# Substitutions in a minibinder for a Paenibacillus YokE-like PH domain-containing protein

Target sequence: MLFITKKLIDKLAEPYRESDMLICYSTPQSFSAYTSRAILLLNNDRIIILFLNLFSTKVVQKVEYEIADLQEQKYHSGHLSSAVWSFKIKGQHSRFRIIKKILTLGSMQRDFLNFLQQNILN

Starting binder: QLDLFDFPPKNDPEFKKAVKAFQKIQDTTDFILSYLADLDDDDEEFKKRVVKILQIIQSIFVYLMLSNQ

Modelled complex:
């Protein structure tokens, strides 16, 4: 809804999440007028992007890519409160802001960013 | 769950302004929770009280949306 919790994120992601996937909350930087929040699901093979409605009550769009198909990956830590991860696939550019720590999510954001850096970005 | 965008007016600049304002409030709330996560653990009661205030604000907002249906 207004603020996010682990319970909300887990509930929304549950139909799409494989058991080996890391999960995080993100802000797409090229969002439409009606979406400013997305859930990222990531393992070594795939990324699933779940765009949320304005009130964060349901998934309105699912996009899925193979990690091997991502091109021009860029990662900028910024070293304030957030990191930015971007890539290109089939001529489309995707960019996500990921806040590094969110009180109501426990270690969710940190675990995702560690996995991303160690396994996907090399 | 409630989906307020099933029937928004098209090309209504006041509605678009309201959506952008709400998204700014959501973004600010995300950073409040980030700031609280960065605080040292000296006052867990303070963190709990801020989260409770956010829950109350959210409940009021949901009530107003349902009352507007």
């Amino acid at each position: 809804m207004l603020f996010i919790t682990k319970k909300l994120i887990d509930k929304l992601a549950e139909p799409y999440r494989e058991s080996d996937m890391l999960i995080c909350y993100s802000t797409p930087q090229s969002f439409s007028a009606y979406t400013s929040r997305a859930i990222l699901l990531l393992n070594n093979d795939r990324i699933i992007i779940l765009f949320l409605n304005l009130f964060s009550t349901k998934v309105v769009q699912k996009v899925e890519y193979e990690i091997a198909d991502l091109q021009e990956q860029k990662y900028h830590s910024g070293h304030l409160s957030s990191a930015v991860w971007s890539f290109k696939i089939k001529g489309q550019h995707s960019r996500f802001r990921i806040i590094k720590k969110i009180l109501t999510l426990g270690s969710m954001q940190r675990d995702f960013l560690n996995f991303l850096q160690q396994n996907i970005l090399n | 769950q409630l989906d307020l965008f099933d029937f928004p007016p098209k090309n209504d600049p006041e509605f678009k302004k309201a959506v952008k304002a709400f998204q700014k409030i959501q973004d600010t709330t995300d950073f409040i929770l980030s700031y609280l996560a960065d605080l040292d653990d000296d006052d867990e009661e303070f963190k709990k009280r801020v989260v409770k205030i956010l829950q109350i604000i959210q409940s009021i907002f949901v009530y107003l949306m349902l009352s507007n249906q």

Nothing here was tested at the bench: all structures and effects on binding were computed.

## Gln23 to Arg, Asp27 to Asn, Phe61 to Arg

The starting binder served as the first reference. In its first helix, Gln23 hydrogen-bonded to the target's Ala33 backbone and touched Leu54, while Asp27 formed a salt bridge with target Arg97. Phe61, in the second helix, had no lasting contact.

The variant was predicted to bind more weakly. Arg23 kept only the Leu54 contact, and neither Asn27 nor Arg61 engaged the target. Losing the polar pairings probably contributed.

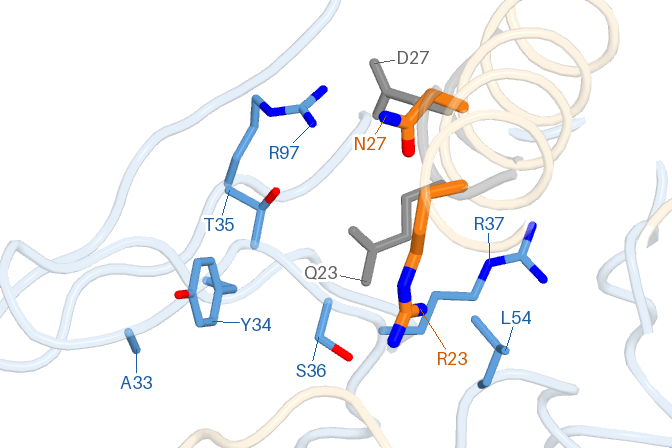
Gln23 to Arg and Asp27 to Asn near target Ala33, Leu54 and Arg97, with old side chains gray, new ones orange and target residues blue. Each close-up shows one of several predicted models, with close polar atoms joined by dashes; only those that persist from model to model count as bonds in the text.

## Leu33 to Lys, Leu36 to Ala, Gln55 to Ile

The binder's Leu33 lay against target Phe3, Ile102, Leu103 and Thr104, with a backbone hydrogen bond to Leu103. Leu36 also touched Leu103, and Gln55 touched Phe3.

The calculation strongly disfavored this variant and could not place it reliably. A charge within this hydrophobic patch was a plausible cause, though it was not tested alone.

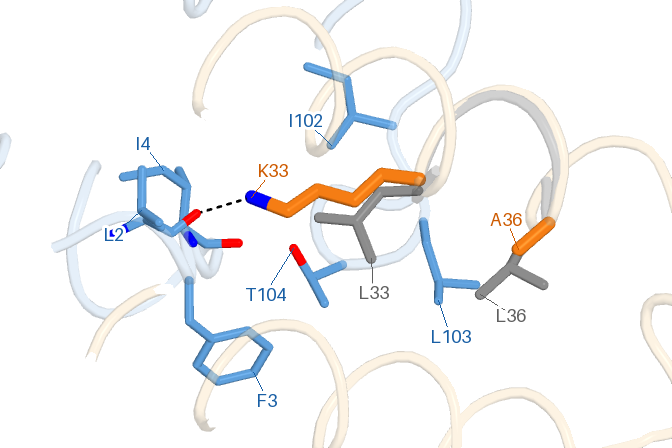
Leu33 to Lys and Leu36 to Ala beside target Phe3, Ile102 and Leu103.

## Leu4 to Ile, Phe5 to Met, Leu54 to Phe

In the binder's N-terminal loop, Leu4 had no stable partner, while Phe5 rested on target Tyr34 and Leu54. The binder's own Leu54, in the second helix, touched target Phe3.

Together these were predicted to be harmful. Ile4 took over the contacts that Met5 gave up, but Phe54 left Phe3 and only grazed target Leu2, perhaps fitting poorly.

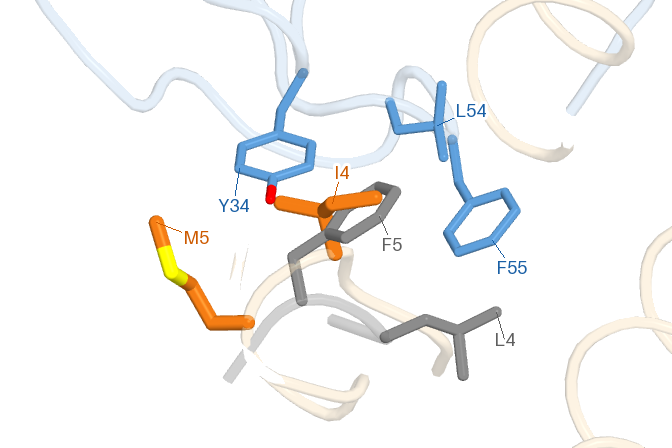
Leu4 to Ile and Phe5 to Met near target Tyr34, Leu54 and Phe55.

## Phe22 to Leu, Asp30 to Gln, Phe31 to Ile

Along the binder's first helix, Phe22 touched target Leu2, Leu54 and Phe55, Asp30 bonded to target Tyr25 and Arg37, and Phe31 covered target Ser81, Arg97 and Ile99.

By the model, this variant was far less likely to bind, and no dependable complex emerged. Removing the ring at 22 or the charge at 30 may have been responsible.

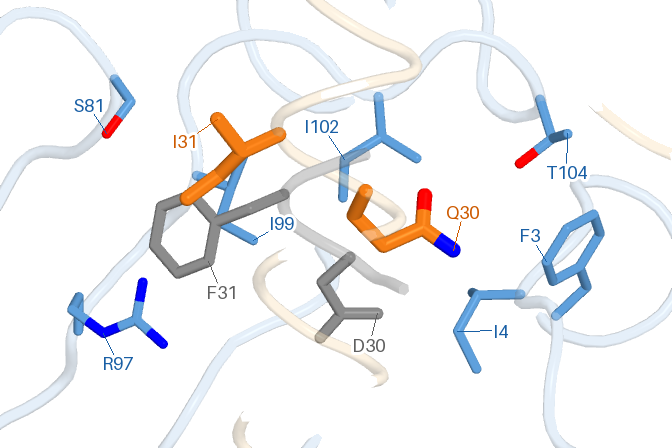
Asp30 to Gln and Phe31 to Ile, with target Ser81, Arg97 and Ile99.

## Gln23 to Asn

This substitution shortened the binder side chain that reached the target's Ala33 backbone and Leu54.

It was predicted to be helpful, and the variant became the reference. Asn23 hydrogen-bonded to target Ser36 instead, suggesting that a shorter amide suited this loop. Elsewhere, binder Leu66 gained contact with target Phe55, while binder Gln26 lost a hydrogen bond to the target's Leu54 backbone.

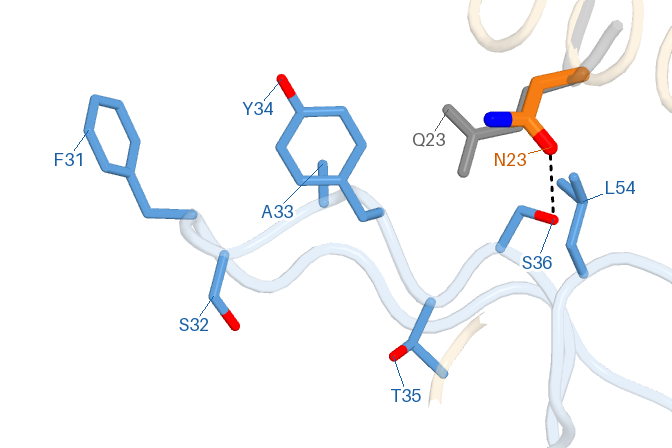
Gln23 to Asn beside target Ala33, Ser36 and Leu54.

## Phe31 to Glu

The binder's Phe31 still lay across target Ser81, Arg97 and Ile99.

Replacing it was predicted to be harmless but no improvement, so the reference stood. Glu31 formed a salt bridge with Arg97 as binder Asp27 lost its own. The ring was apparently dispensable.

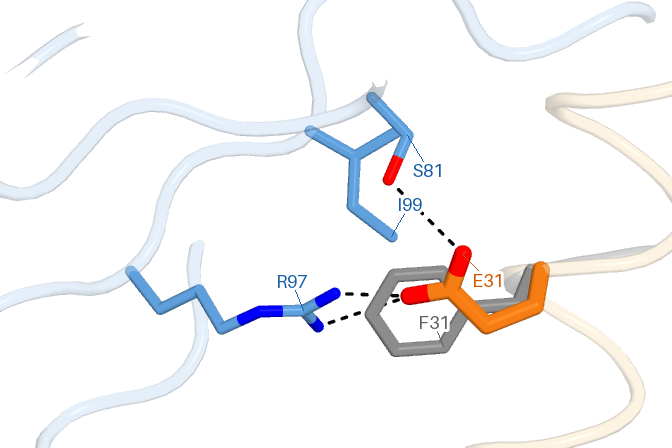
Phe31 to Glu facing target Ser81, Arg97 and Ile99.

## Ala37 to Val, Asp38 to Ala, Met65 to Gln

Late in the binder's first helix, Ala37 touched target Lys101 and Leu103, and Asp38 paired with Lys101. Met65, in the second helix, rested on target Phe55.

Predicted binding was much weaker. Val37 added contact with Ile102, but Ala38 lost the salt bridge. Gln65 stayed on Phe55, which binder Leu66 left. The missing charge and a polar group against the ring could both have hurt.

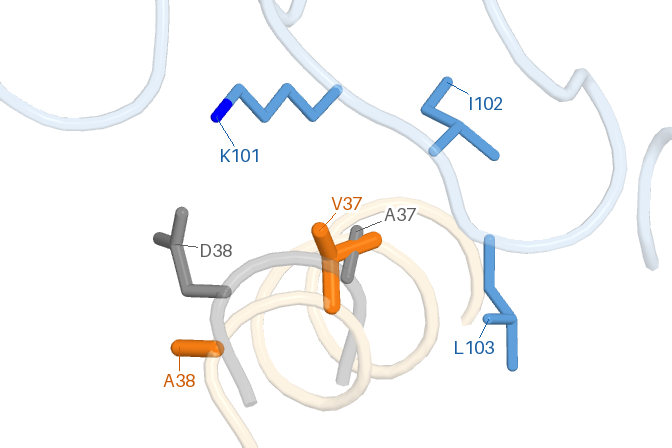
Ala37 to Val and Asp38 to Ala near target Lys101, Ile102 and Leu103.

## Leu2 to Met, Asp6 to Asn, Phe22 to Met

The binder's Leu2 brushed target Val60 and Gln61. Its Asp6 hydrogen-bonded to target Asn53, Thr57 and the Phe55 backbone, and its Phe22 touched target Leu54 and Phe55.

The calculation disfavored the variant. Met22 kept its partners, but Met2 had none and Asn6 merely grazed Val60. The carboxylate at 6 may have been anchoring the binder's loop.

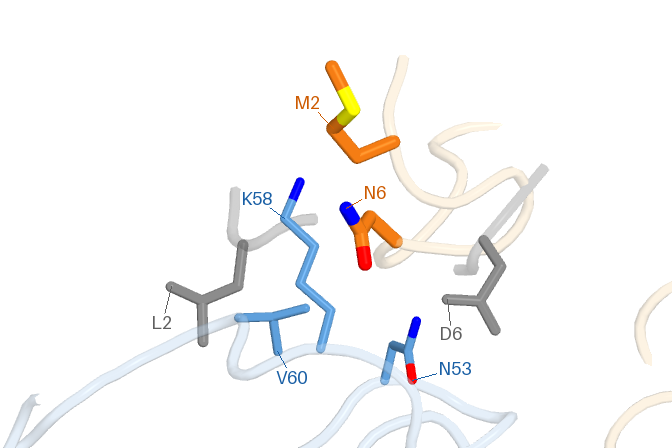
Asp6 to Asn and Leu2 to Met near target Asn53, Lys58 and Val60, with the old binder laid onto the new pose.

## Phe7 to Val, Asp30 to Glu, Phe31 to Glu

The binder's Phe7 touched target Leu54 and Phe55. In this reference, Asp30 hydrogen-bonded to target Tyr25 without bridging to Arg37, and Phe31 covered target Ser81, Arg97 and Ile99.

This variant was predicted to bind more tightly and became the reference. Glu30 reached both Tyr25 and Arg37, Val7 kept Phe55, and Glu31 hardly met Arg97. The binder's loop also shifted, bringing Pro9 onto target Tyr34. Since Glu31 alone had been neutral, the longer acid at 30 or the rearranged loop offered likelier explanations.

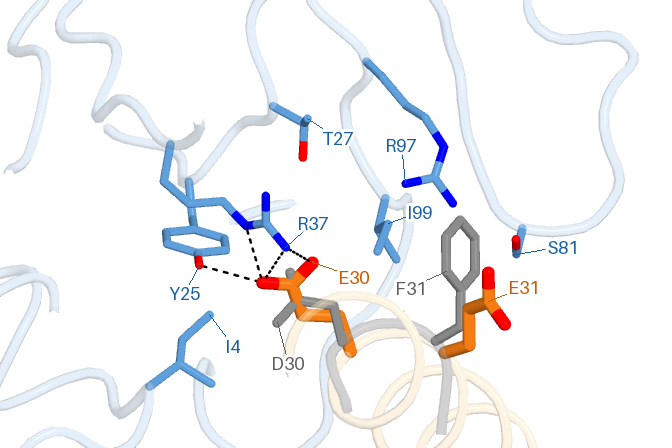
Asp30 to Glu and Phe31 to Glu near target Tyr25, Arg37 and Arg97.

## Asp27 to Glu, Ser34 to Asp, Met65 to Asn

The binder's Asp27 now paired with target Arg37, Ser34 hydrogen-bonded to the target's Lys101 backbone, and Met65 touched target Phe55.

The combination was predicted to be very harmful, leaving no trustworthy pose. Aspartate cannot donate a hydrogen bond as serine can, and position 65 had again turned polar, but the cause remained uncertain.

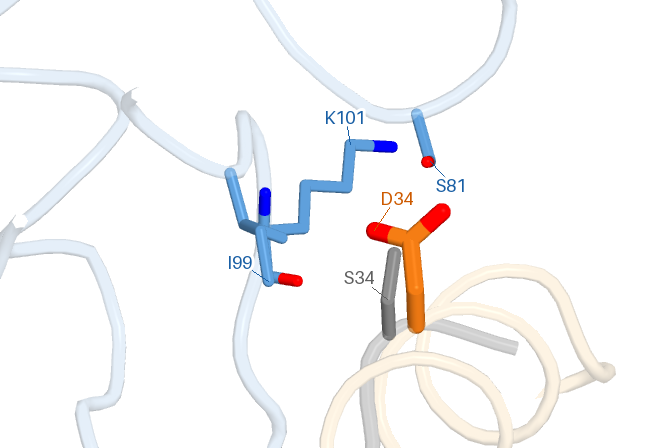
Ser34 to Asp near target Ser81, Ile99 and Lys101, with the variant laid onto the earlier design's pose.

## Asp3 to Leu, Asp27 to Phe, Gln55 to Met

The binder's Asp3 skimmed target Thr57, Asp27 paired with target Arg37, and Gln55 touched target Phe3.

The model rated this variant less likely to bind. Leu3 settled against Thr57 and Lys58, and Met55 kept Phe3, but Phe27 only brushed Arg37 and Arg97. Binder Phe5 and Val7 also lost contacts. The added hydrophobic surface seemingly could not offset these losses.

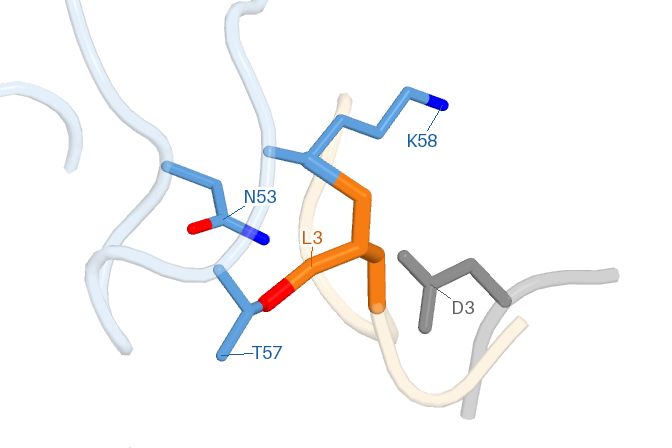
Asp3 to Leu near target Asn53, Thr57 and Lys58, with the old binder laid onto the new pose.

## Lys10 to Leu, Val51 to Ser, Leu66 to Met

The backbone of binder Lys10 hydrogen-bonded to target Tyr34. In the second helix, Val51 touched target Phe3 and Thr104, and Leu66 touched target Phe55.

Weaker binding was predicted. Leu10 lost contact, while Ser51 and Met66 barely reached their partners. A small polar serine probably filled the space beside Phe3 less well than valine.

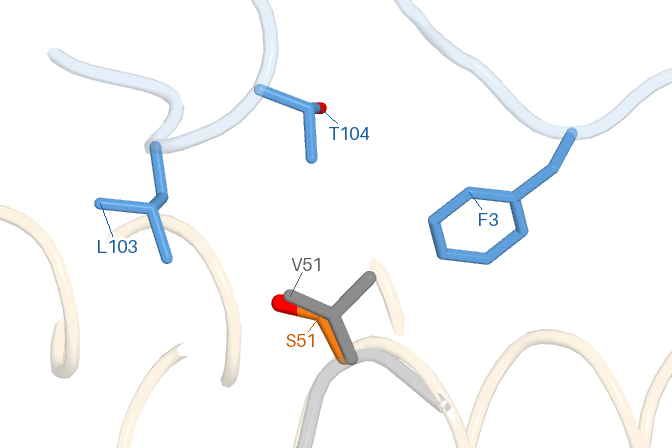
Val51 to Ser beside target Phe3, Leu103 and Thr104.

## Phe22 to Tyr

The ring of binder Phe22 sat against target Leu54 and Phe55.

The calculation had no clear preference, and the reference stayed. Tyr22 made the same contacts, suggesting that the hydroxyl was accommodated but added little.

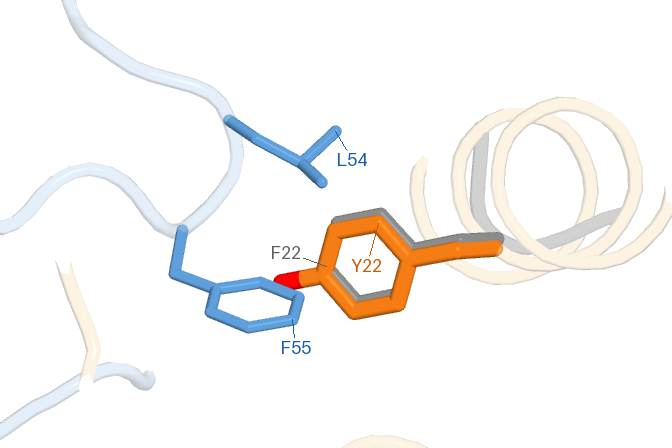
Phe22 to Tyr against target Leu54 and Phe55.

## Pro8 to Lys, Phe22 to Tyr, Met65 to Val

The binder's Pro8 grazed target Tyr34, Phe22 touched target Leu54 and Phe55, and Met65 also met Phe55.

This variant was favored by the calculation and became the reference. All three positions kept their partners, and binder Val7 gained target Leu54, while small contacts elsewhere disappeared. Tyr22 alone had been neutral, pointing to Lys8, Val65 or the combination, but the contacts gave no clear explanation.

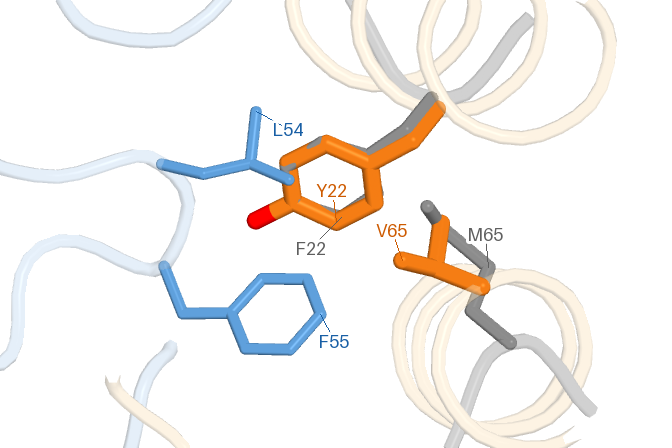
Phe22 to Tyr and Met65 to Val around target Leu54 and Phe55.

## Thr29 to Asp

Binder Thr29, in the first helix, leaned on target Phe3.

The substitution was predicted to be harmless, without benefit, and was not kept. Asp29 scarcely touched Phe3, and binder Gln58 lost its hydrogen bond to the target's Leu2 backbone. Position 29 seemed peripheral to this patch.

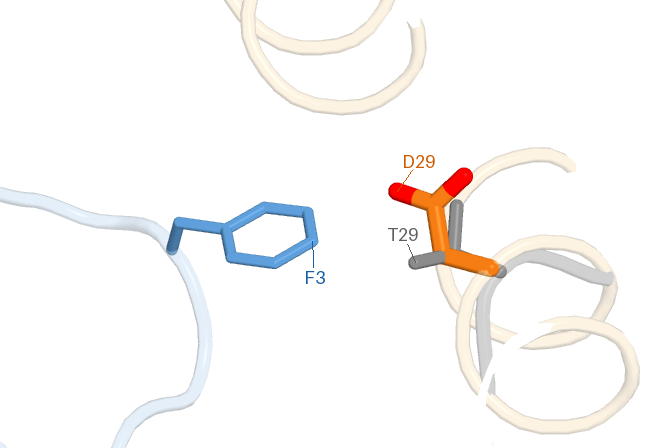
Thr29 to Asp beside target Phe3.

## Val19 to Ser, Leu54 to Ile, Leu66 to Ile

The binder's Val19 touched target Tyr34 and Leu54, its Leu54 touched target Phe3, and its Leu66 touched target Phe55.

The variant was predicted to bind more weakly. Each new residue kept those partners, and some contacts appeared elsewhere, but binder Gln58 lost its packing against target Leu2 and its hydrogen bond to the Phe3 backbone. That loss, or serine's polarity among hydrophobic neighbors, may have mattered.

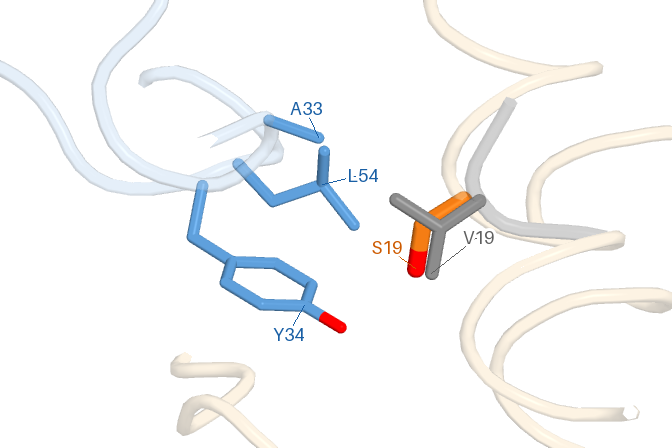
Val19 to Ser near target Ala33, Tyr34 and Leu54.

## Lys10 to Met

In this reference, binder Lys10 only brushed target Tyr34.

Predicted binding was essentially unchanged, and the reference stood. Met10 touched Tyr34 just as lightly, so this side chain probably contributed little.

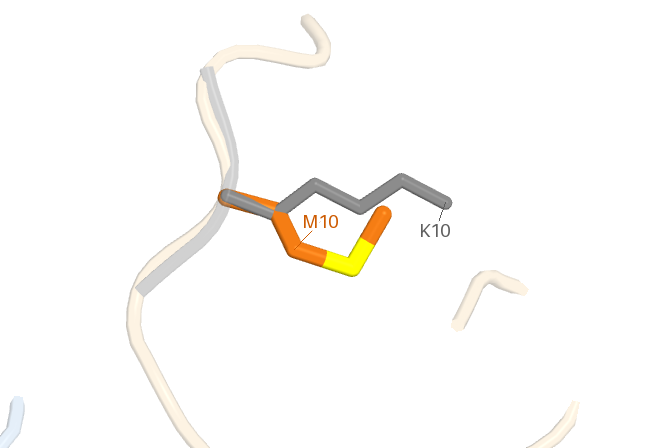
Lys10 to Met, with no target residue close enough to be drawn.

## Leu33 to Trp, Val51 to Ala, Val62 to Lys

The binder's Leu33 lay against target Phe3, Ile102 and Leu103, with a backbone hydrogen bond to Leu103. Val51 touched target Phe3 and Thr104, and Val62 touched target Leu2 and Phe55.

The calculation strongly disfavored this variant. Trp33 lost Phe3 and the hydrogen bond, Ala51 lost contact altogether, and Lys62 kept only Phe55. Binder Thr29 and Gln58 also lost interactions with Phe3, suggesting that the pocket around it had come apart.

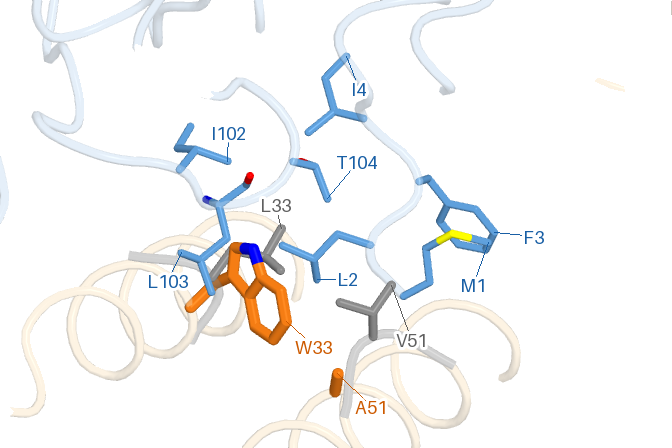
Leu33 to Trp and Val51 to Ala around target Phe3, Ile102 and Leu103.

## The resulting design

The best design carried Val7, Lys8, Tyr22, Asn23, Glu30, Glu31 and Val65. It was predicted to bind far more tightly than the start, with a confidently modelled interface.

Final binder: QLDLFDVKPKNDPEFKKAVKAYNKIQDTTEEILSYLADLDDDDEEFKKRVVKILQIIQSIFVYLVLSNQ

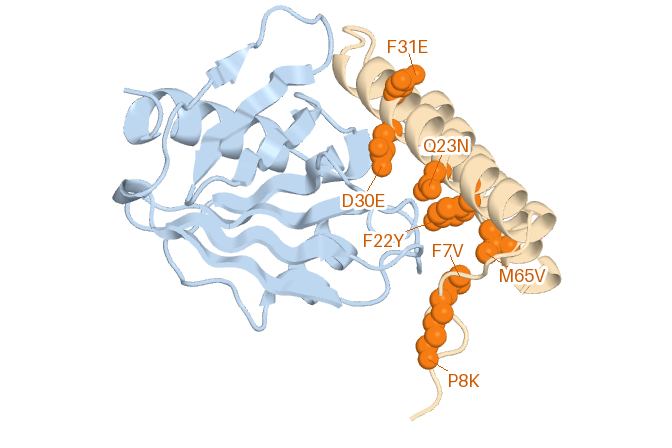
The final complex, with the target pale blue, the binder pale orange and side chains that differ from the start as orange spheres.

## What the predictions favored against this target

The predictions favored covering two hydrophobic patches. Around target Phe3 and Leu103, the binder used aliphatic Leu33, Leu36, Ala37, Val51 and Leu54, with Gln58 hydrogen-bonding to the target's backbone. Around target Tyr34, Leu54 and Phe55, it used Phe or Tyr at 22 and nonpolar residues at 5, 7, 19, 62, 65 and 66.

The favored polar residues were binder Asn23 at target Ser36, acids at 27 and 30 facing target Arg37, Ser34 and Asp38 at target Lys101, and Asp6 near target Asn53 and Lys58. Binder positions 10, 29 and 31 tolerated the single substitutions tried.

The calculations argued against charge or bulk at binder position 33, smaller residues at 51, polar ones at 65, and removing the acids at 6, 27, 30 or 38. These warnings all came from combined substitutions, so each remained an inference; only Asn23 was predicted to help on its own.